Sequence variants of a nanobody designed against the flagellar protein FliT

Target, bacterial flagellar protein FliT: MEDLKQLLLRCEVYLQQGDWDKLTETLNGIGQEHFKKLDLQTAQECLRIIEHLIAEGERARNKLAESLVNLKRFKEGYGI

Starting binder, a nanobody numbered sequentially along its chain: EVQLVESGGGLVQPGRSLTLSCAASGFTISYNRMGWYRQAPGKQRELVAVILRDATAYADSVKGRFTISRDNAKNSIYLQMNSLRPEDTALYYCAAYVLLSGPYKRYWGQGTQVTVSS

Modelled complex:
């Protein structure tokens, strides 16, 4: 079983490359057992990676939402 | 002041090797997440390797060929690039996530050019 820090670092690589399929697959593979027996330093490192992933994911979501809003405005201006 | 200075780029033939270096100043690399990014012409900057203390991860396109490492005594990270291919041609950047006074910030070097061509 790959440890949590390794899984999260791979998630960062996939996120930064825009590989959403691999990111989702990797995240779905993280379970309760990955959080057991973490020492404090490793837990803090993982938390910082998780916070970064959430922030980057929110930024990507917001950018998509803005693009979709712009597309909707173009459609409305076209009369469709 | 946080500074990252890359070196070791150059023109090499396919199948050859290069080692990139990144010397850090203004912070201690030991416990900070660091990585190598690359940007080819007309493409977005992509993360190719990351290191945090005892853990590393790689982009699929470079797994088995590239190795990230660090030397805490020299406050530097390295990228050993083996079996180079033309598609590895890019400007390679060192990056660090550093907490000084406030939230973590990502810092970039100036980049070092790697060109793989016959």
């Amino acid at each position: 079983m790959e440890d949590l820090k390794q899984l999260l670092l791979r998630c960062e690589v996939y996120l930064q490359q825009g590989d959403w399929d691999k990111l989702t697959e990797t995240l779905n593979g993280i379970g309760q057992e990955h959080f057991k027996k973490l020492d404090l330093q490793t837990a803090q490192e993982c938390l910082r990676i998780i916070e970064h992933l959430i922030a980057e994911g929110e930024r990507a979501r917001n950018k998509l939402a803005e693009s979709l809003v712009n597309l909707k405005r173009f459609k409305e201006g076209y009369g469709i | 002041e946080v500074q990252l200075v890359e070196s070791g780029g150059g023109l090499v033939q396919p199948g050859r090797s290069l080692t990139l270096s990144c010397a850090a100043s203004g912070f201690t690399i030991s416990y900070n997440r660091m990585g190598w990014y690359r940007q080819a012409p007309g493409k977005q900057r992509e993360l190719v390797a990351v290191i945090l203390r005892d853990a590393t991860a790689y982009a699929d396109s470079v797994k088995g060929r590239f190795t990230i490492s660090r030397d805490n005594a020299k406050n530097s990270i390295y990228l050993q690039m083996n079996s180079l291919r033309p598609e590895d041609t890019a400007l390679y950047y060192c990056a660090a996530y550093v907490l000084l006074s406030g939230p973590y910030k990502r810092y970039w070097g100036q980049g070092t050019q790697v060109t793989v061509s016959s």

All structures and binding outcomes described here were predicted computationally rather than measured.

Mutant 1 combined L52->R and Y58->A in CDR2 of the binder, and its predicted binding was greatly weakened relative to the starting design. Binder L52 had packed against target K5, E45 and I49, while binder Y58 had only grazed target V13. The mutant could not be placed reliably on the target. An arginine may have been ill suited to a site between a nonpolar isoleucine and a positive lysine, but the effects of the paired edits could not be separated. Neither was kept.

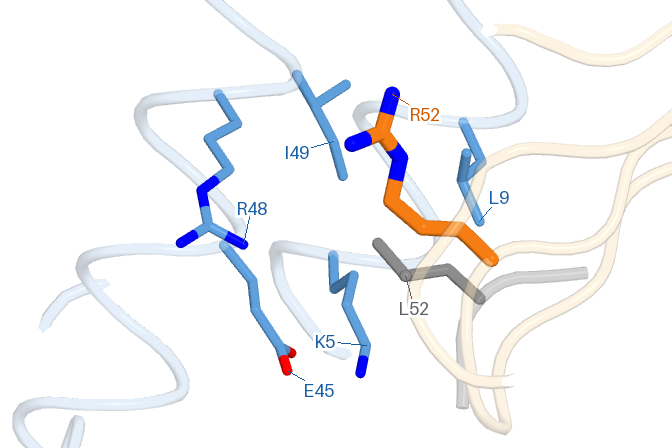
Binder L52->R with target K5, L9, E45, R48 and I49, showing the old side chain in gray, the new one in orange and target residues in blue. In every panel, a dashed line is a polar contact in that particular model; the text goes by what most predictions agree on, which may be fewer bonds.

Mutant 2 carried L52->M, and modelled binding held about steady. Methionine retained the packing against target E45 and I49 but not K5. Elsewhere, the backbone of binder Y31 gained a hydrogen bond to target R48, and binder R33 came to rest against target H52. A flexible nonpolar side chain of similar size thus appeared acceptable, but it offered no clear advantage, and leucine stayed.

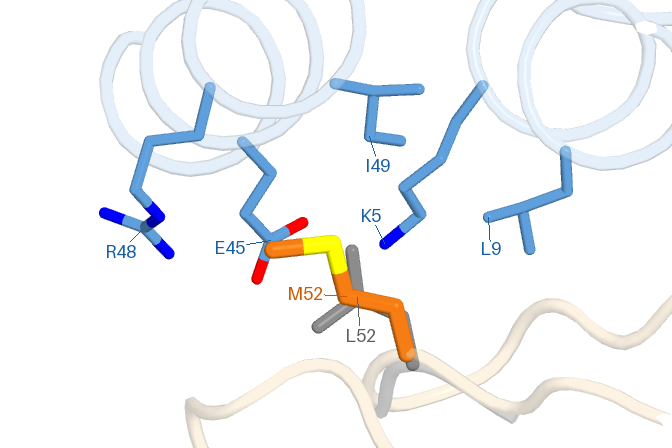
Binder L52->M with target K5, L9, E45, R48 and I49.

In mutant 3, A57->V in CDR2 and S101->D in CDR3 were predicted to make binding neither appreciably tighter nor looser. Binder A57 had lain against target L9 and R10, and the larger valine also reached Q6. Binder position 101 made no lasting contact as either serine or aspartate. Both edits seemed tolerated, but neither was carried forward.

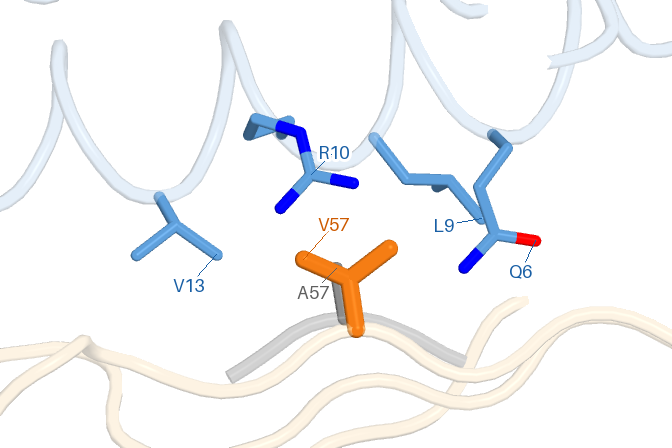
Binder A57->V with target Q6, L9, R10 and V13.

For predicted binding, the CDR2 edit V50->A in mutant 4 was highly detrimental. Binder V50 had packed against L9 on a target helix, and with alanine no dependable binding arrangement emerged. Trimming the branched side chain probably left a gap in this hydrophobic contact. Valine was retained.

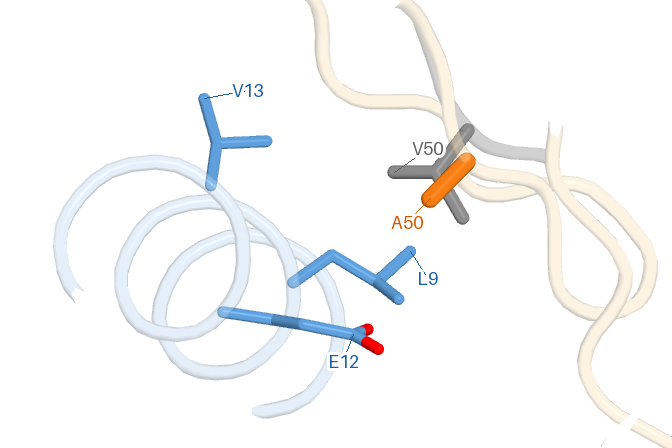
Binder V50->A with target L9, E12 and V13.

Following V50->A and the CDR3 edit Y104->F in mutant 5, the modelled complex was far less stable than that of the starting design, and its geometry was uncertain. Binder Y104 had both packed against and hydrogen-bonded to target R48, and phenylalanine lacks the tyrosine hydroxyl. Because V50->A alone had already caused a large loss, little could be inferred about Y104->F. Both edits were discarded.

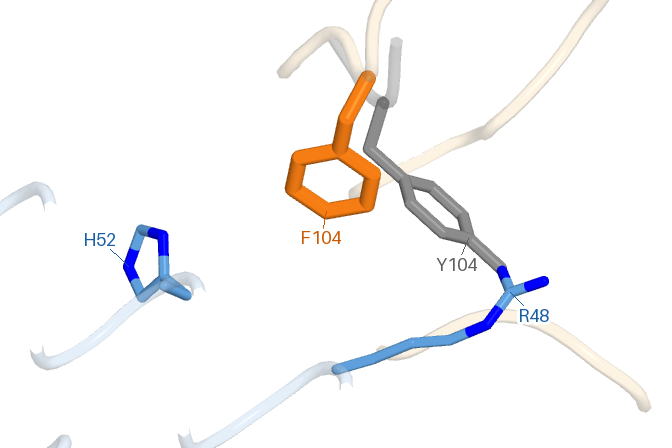
Binder Y104->F, superimposed on the earlier design's pose, with target R48 and H52.

Once R53->D and Y58->W were made in CDR2, giving mutant 6, the predicted interaction was strengthened. Binder R53 had packed against target Q41, hydrogen-bonded to T42 and formed a salt bridge with E45, but it had also sat near the positive K5. Aspartate reversed the charge pattern, pairing with target K5 while lying near the negative E45. Binder W58, like the tyrosine, only brushed target V13.

Nearby, binder D54 lost its own salt bridge to target K5. Binder R33 gained packing against target L9, and binder D60 gained a backbone hydrogen bond with target Q17. Relief of the repulsion at K5 was a plausible reason for the gain, although neither edit was tested alone. This mutant became the best design so far, and both edits were carried forward.

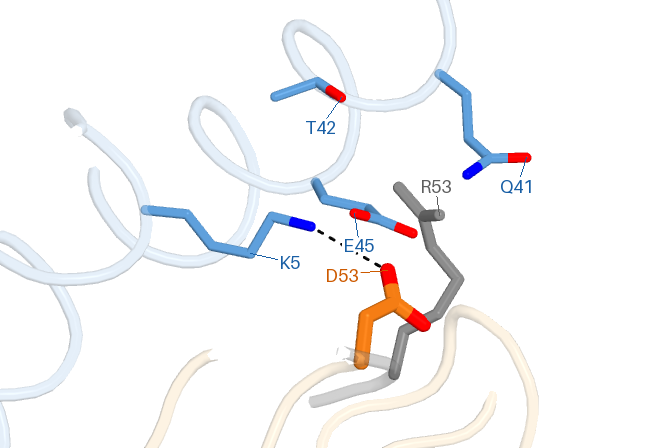
Binder R53->D with target K5, Q41, T42 and E45.

Mutant 7 introduced A55->Y in CDR2, and computed binding was sharply weakened relative to the best design so far. Binder A55 had fitted against target K5 and Q6, whereas the tyrosine variant had no well-defined position on the target. The aromatic ring was perhaps too bulky for so close an approach to the helix. The edit was dropped.

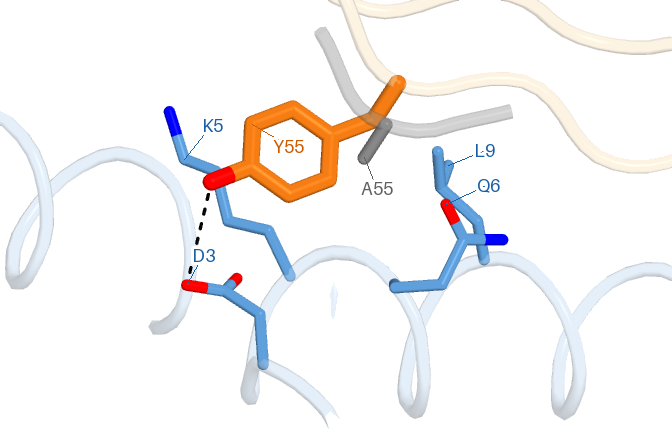
Binder A55->Y with target D3, K5, Q6 and L9.

Mutant 8 tested D54->G in CDR2, and modelled binding fell. Binder D54 no longer made a consistent target contact in this background, and glycine made none either, so the contacts did not explain the result. Glycine may have made the loop more flexible. Aspartate was kept.

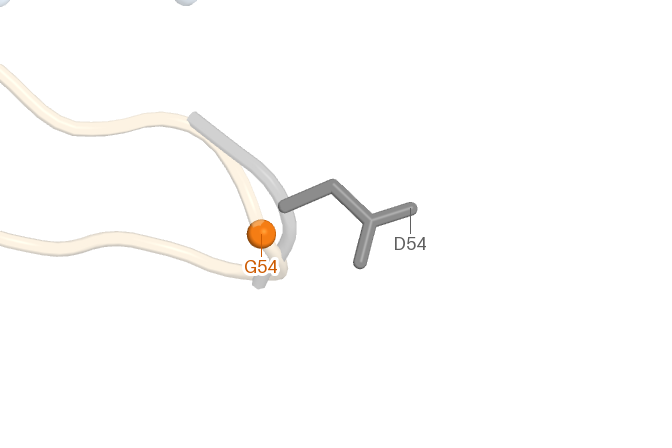
Binder D54->G, with no target residue near enough to be drawn.

In mutant 9, Y97->V in CDR3 was predicted to give a much looser binder than the best design so far. Binder Y97 had packed against target H52, and the valine variant yielded no trustworthy complex. A short, branched side chain presumably could not reach across to the histidine as the aromatic ring had. The edit was rejected.

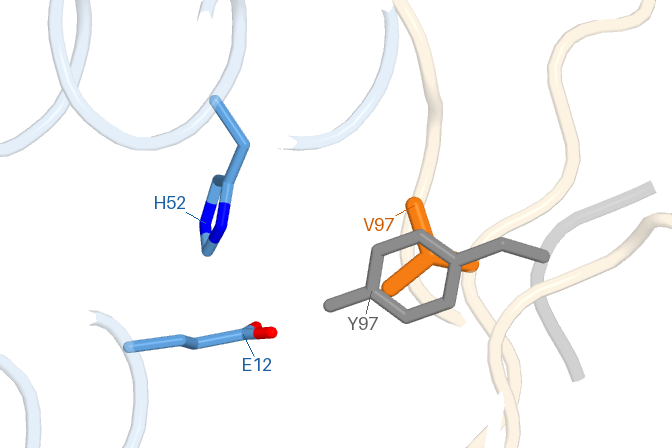
Binder Y97->V with target E12 and H52.

As far as computed binding went, Y97->S in mutant 10 was strongly detrimental. The packing of binder Y97 against target H52 again gave way to an unresolved binding mode. Since small side chains fared poorly whether polar or nonpolar, the size or aromatic surface of tyrosine was probably what mattered. Y97 remained in place.

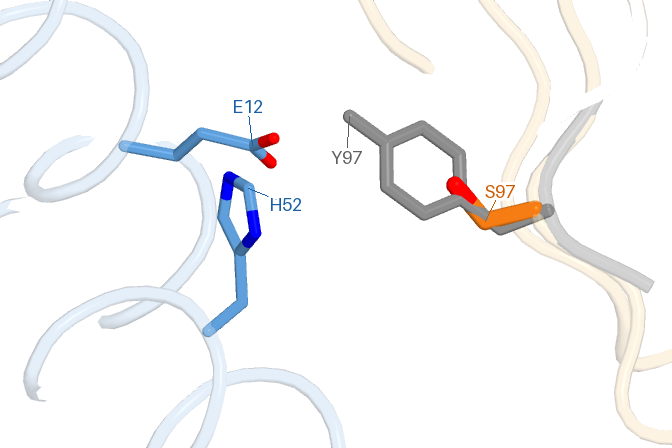
Binder Y97->S, superimposed on the earlier design's pose, with target E12 and H52.

Following R33->Y in CDR1 and D53->E in CDR2, the complex of mutant 11 was predicted to be far less stable. Binder R33 had formed a salt bridge with target E12 and packed against L9, E12 and I49, while binder D53 had paired with target K5. The mutant's contacts could not be assigned with confidence. Tyrosine removed a charge whereas glutamate only lengthened an acidic side chain, which made R33->Y chemically the more drastic edit, but no variant isolated either. Neither was adopted.

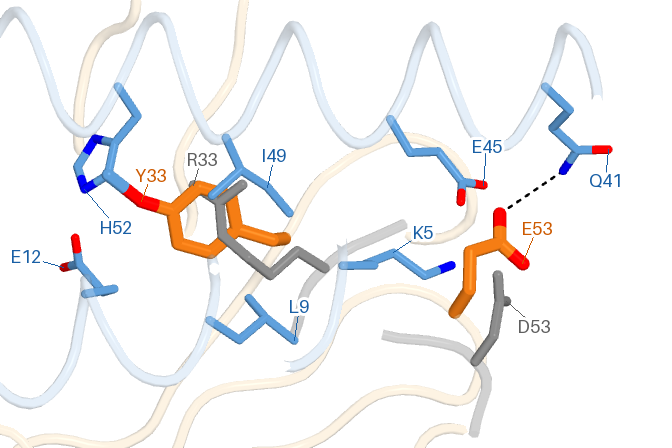
Binder R33->Y and D53->E with target K5, L9, E12, Q41, E45, I49 and H52.

Once L52->R was made on its own in mutant 12, the modelled interaction was severely undermined. In the best design so far, binder L52 had packed against target K5, L9 and E45, and with arginine the binder found no convincing placement. This edit was therefore damaging without the Y58->A that had accompanied it in mutant 1. Given that methionine was tolerated, the site appeared to prefer a medium-sized nonpolar side chain despite the nearby target E45. Leucine was retained.

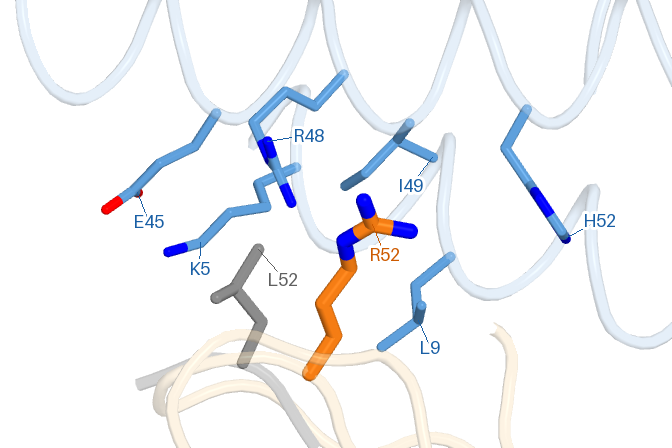
Binder L52->R with target K5, L9, E45, R48, I49 and H52.

Mutant 13 carried V50->Y, and its predicted binding was much weaker than that of the best design so far. Binder V50 had rested against target L9, but the tyrosine variant could not be positioned with any certainty. Taken with V50->A, this suggested a snug space that alanine underfilled and tyrosine overcrowded. The edit was not kept.

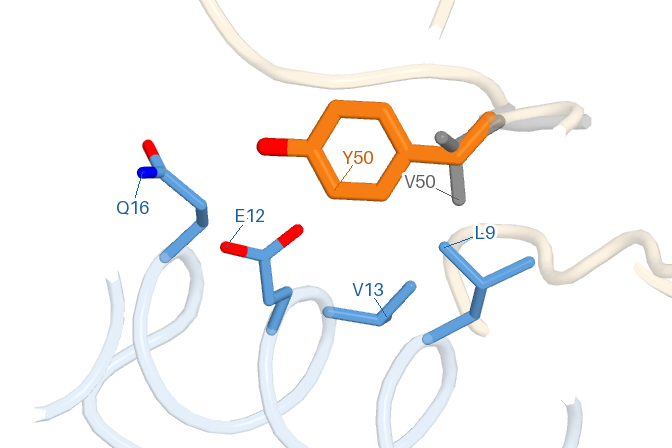
Binder V50->Y with target L9, E12, V13 and Q16.

Mutant 14 tested L99->S in CDR3, and modelled binding rose. Binder L99 had made only glancing contact with target R48, and serine had no persistent partner on the target, so no new contact accounted for the gain. A small polar residue may simply have suited this peripheral loop position better. The edit was carried forward in the new best design so far.

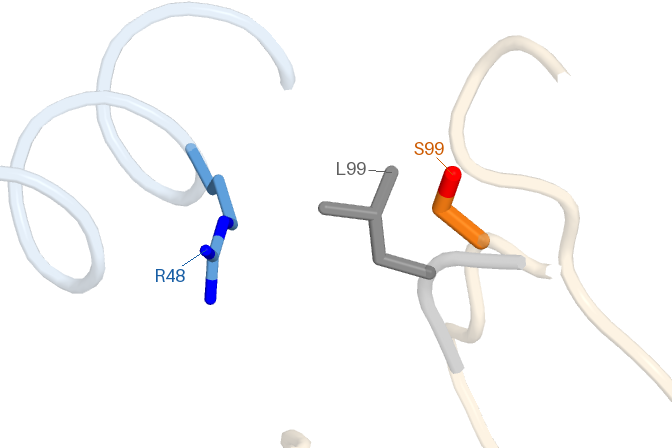
Binder L99->S with target R48.

In mutant 15, Y104->E in CDR3 was predicted to give a tighter binder. The hydrogen bond and packing between binder Y104 and target R48 were replaced by a salt bridge. Target R48 also gained hydrogen bonds to binder N32 and to the backbone of binder Y97. The carboxylate probably both complemented the arginine's charge and held it where these other groups could engage it. This mutant became the best design so far.

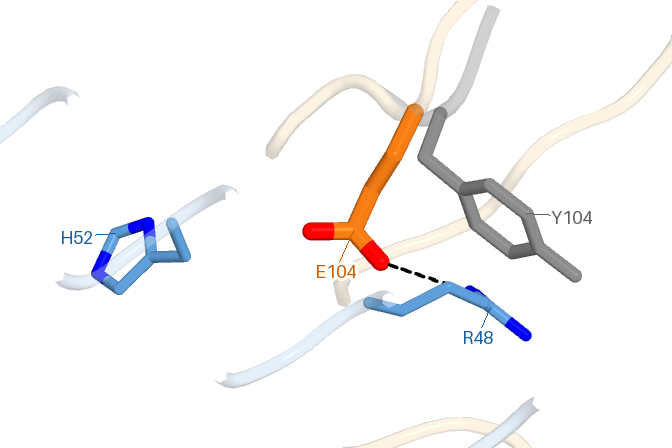
Binder Y104->E with target R48 and H52.

For predicted binding, A55->Y, repeated on this newer background as mutant 16, was detrimental. Binder Y55 kept the alanine's contacts with target K5 and Q6 and added packing and a hydrogen bond to target D3. However, binder L52 lost its packing against target I49, and binder D60 lost its backbone hydrogen bond with target Q17. The penalty was smaller than in mutant 7, but it again suggested that a bulky ring disturbed the wider fit, even while adding local contacts. Alanine was kept.

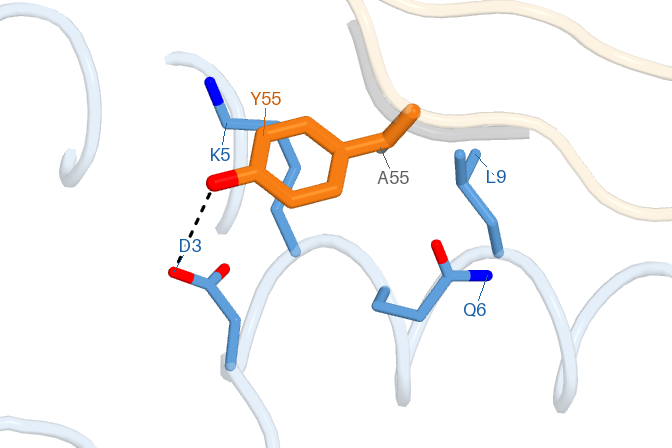
Binder A55->Y in the newer background, with target D3, K5, Q6 and L9.

The best design overall was mutant 15, which carried R53->D, Y58->W, L99->S and Y104->E. It was predicted to bind far better than the starting design, and its interface was modelled with confidence.

Final binder sequence: EVQLVESGGGLVQPGRSLTLSCAASGFTISYNRMGWYRQAPGKQRELVAVILDDATAWADSVKGRFTISRDNAKNSIYLQMNSLRPEDTALYYCAAYVSLSGPEKRYWGQGTQVTVSS

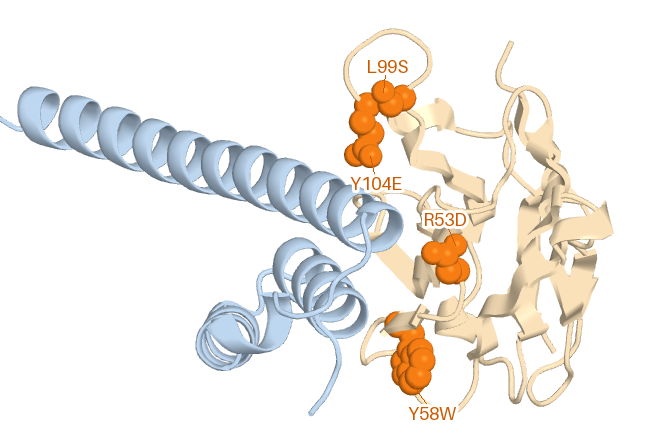
The whole final complex, with the target in pale blue, the binder in pale orange and side chains that differ from the start as orange spheres.

Overall, the predictions favored closely fitted side chains against the FliT helices. On the binder, these were valine at position 50 against target L9, leucine or methionine at 52 against target E45 and I49, and the aromatic Y97 against target H52. Alanine suited binder position 55 beside target K5 and Q6, while position 57 accepted alanine or valine. Binder framework residue L47 extended the packing across target E12, V13 and Q16 but was never varied.

Around this packing, the predictions favored complementary charges, most clearly binder E104 opposite target R48. Binder D53 paired with target K5 and binder R33 with target E12, although both positions were edited only in combination, and the pairing of binder D60 with target K22 went untested. Serine was preferred to leucine at binder position 99. The predictions argued against shrinking or greatly enlarging binder V50, placing arginine at 52, glycine at 54 or a bulky ring at 55, and replacing Y97 with a small residue.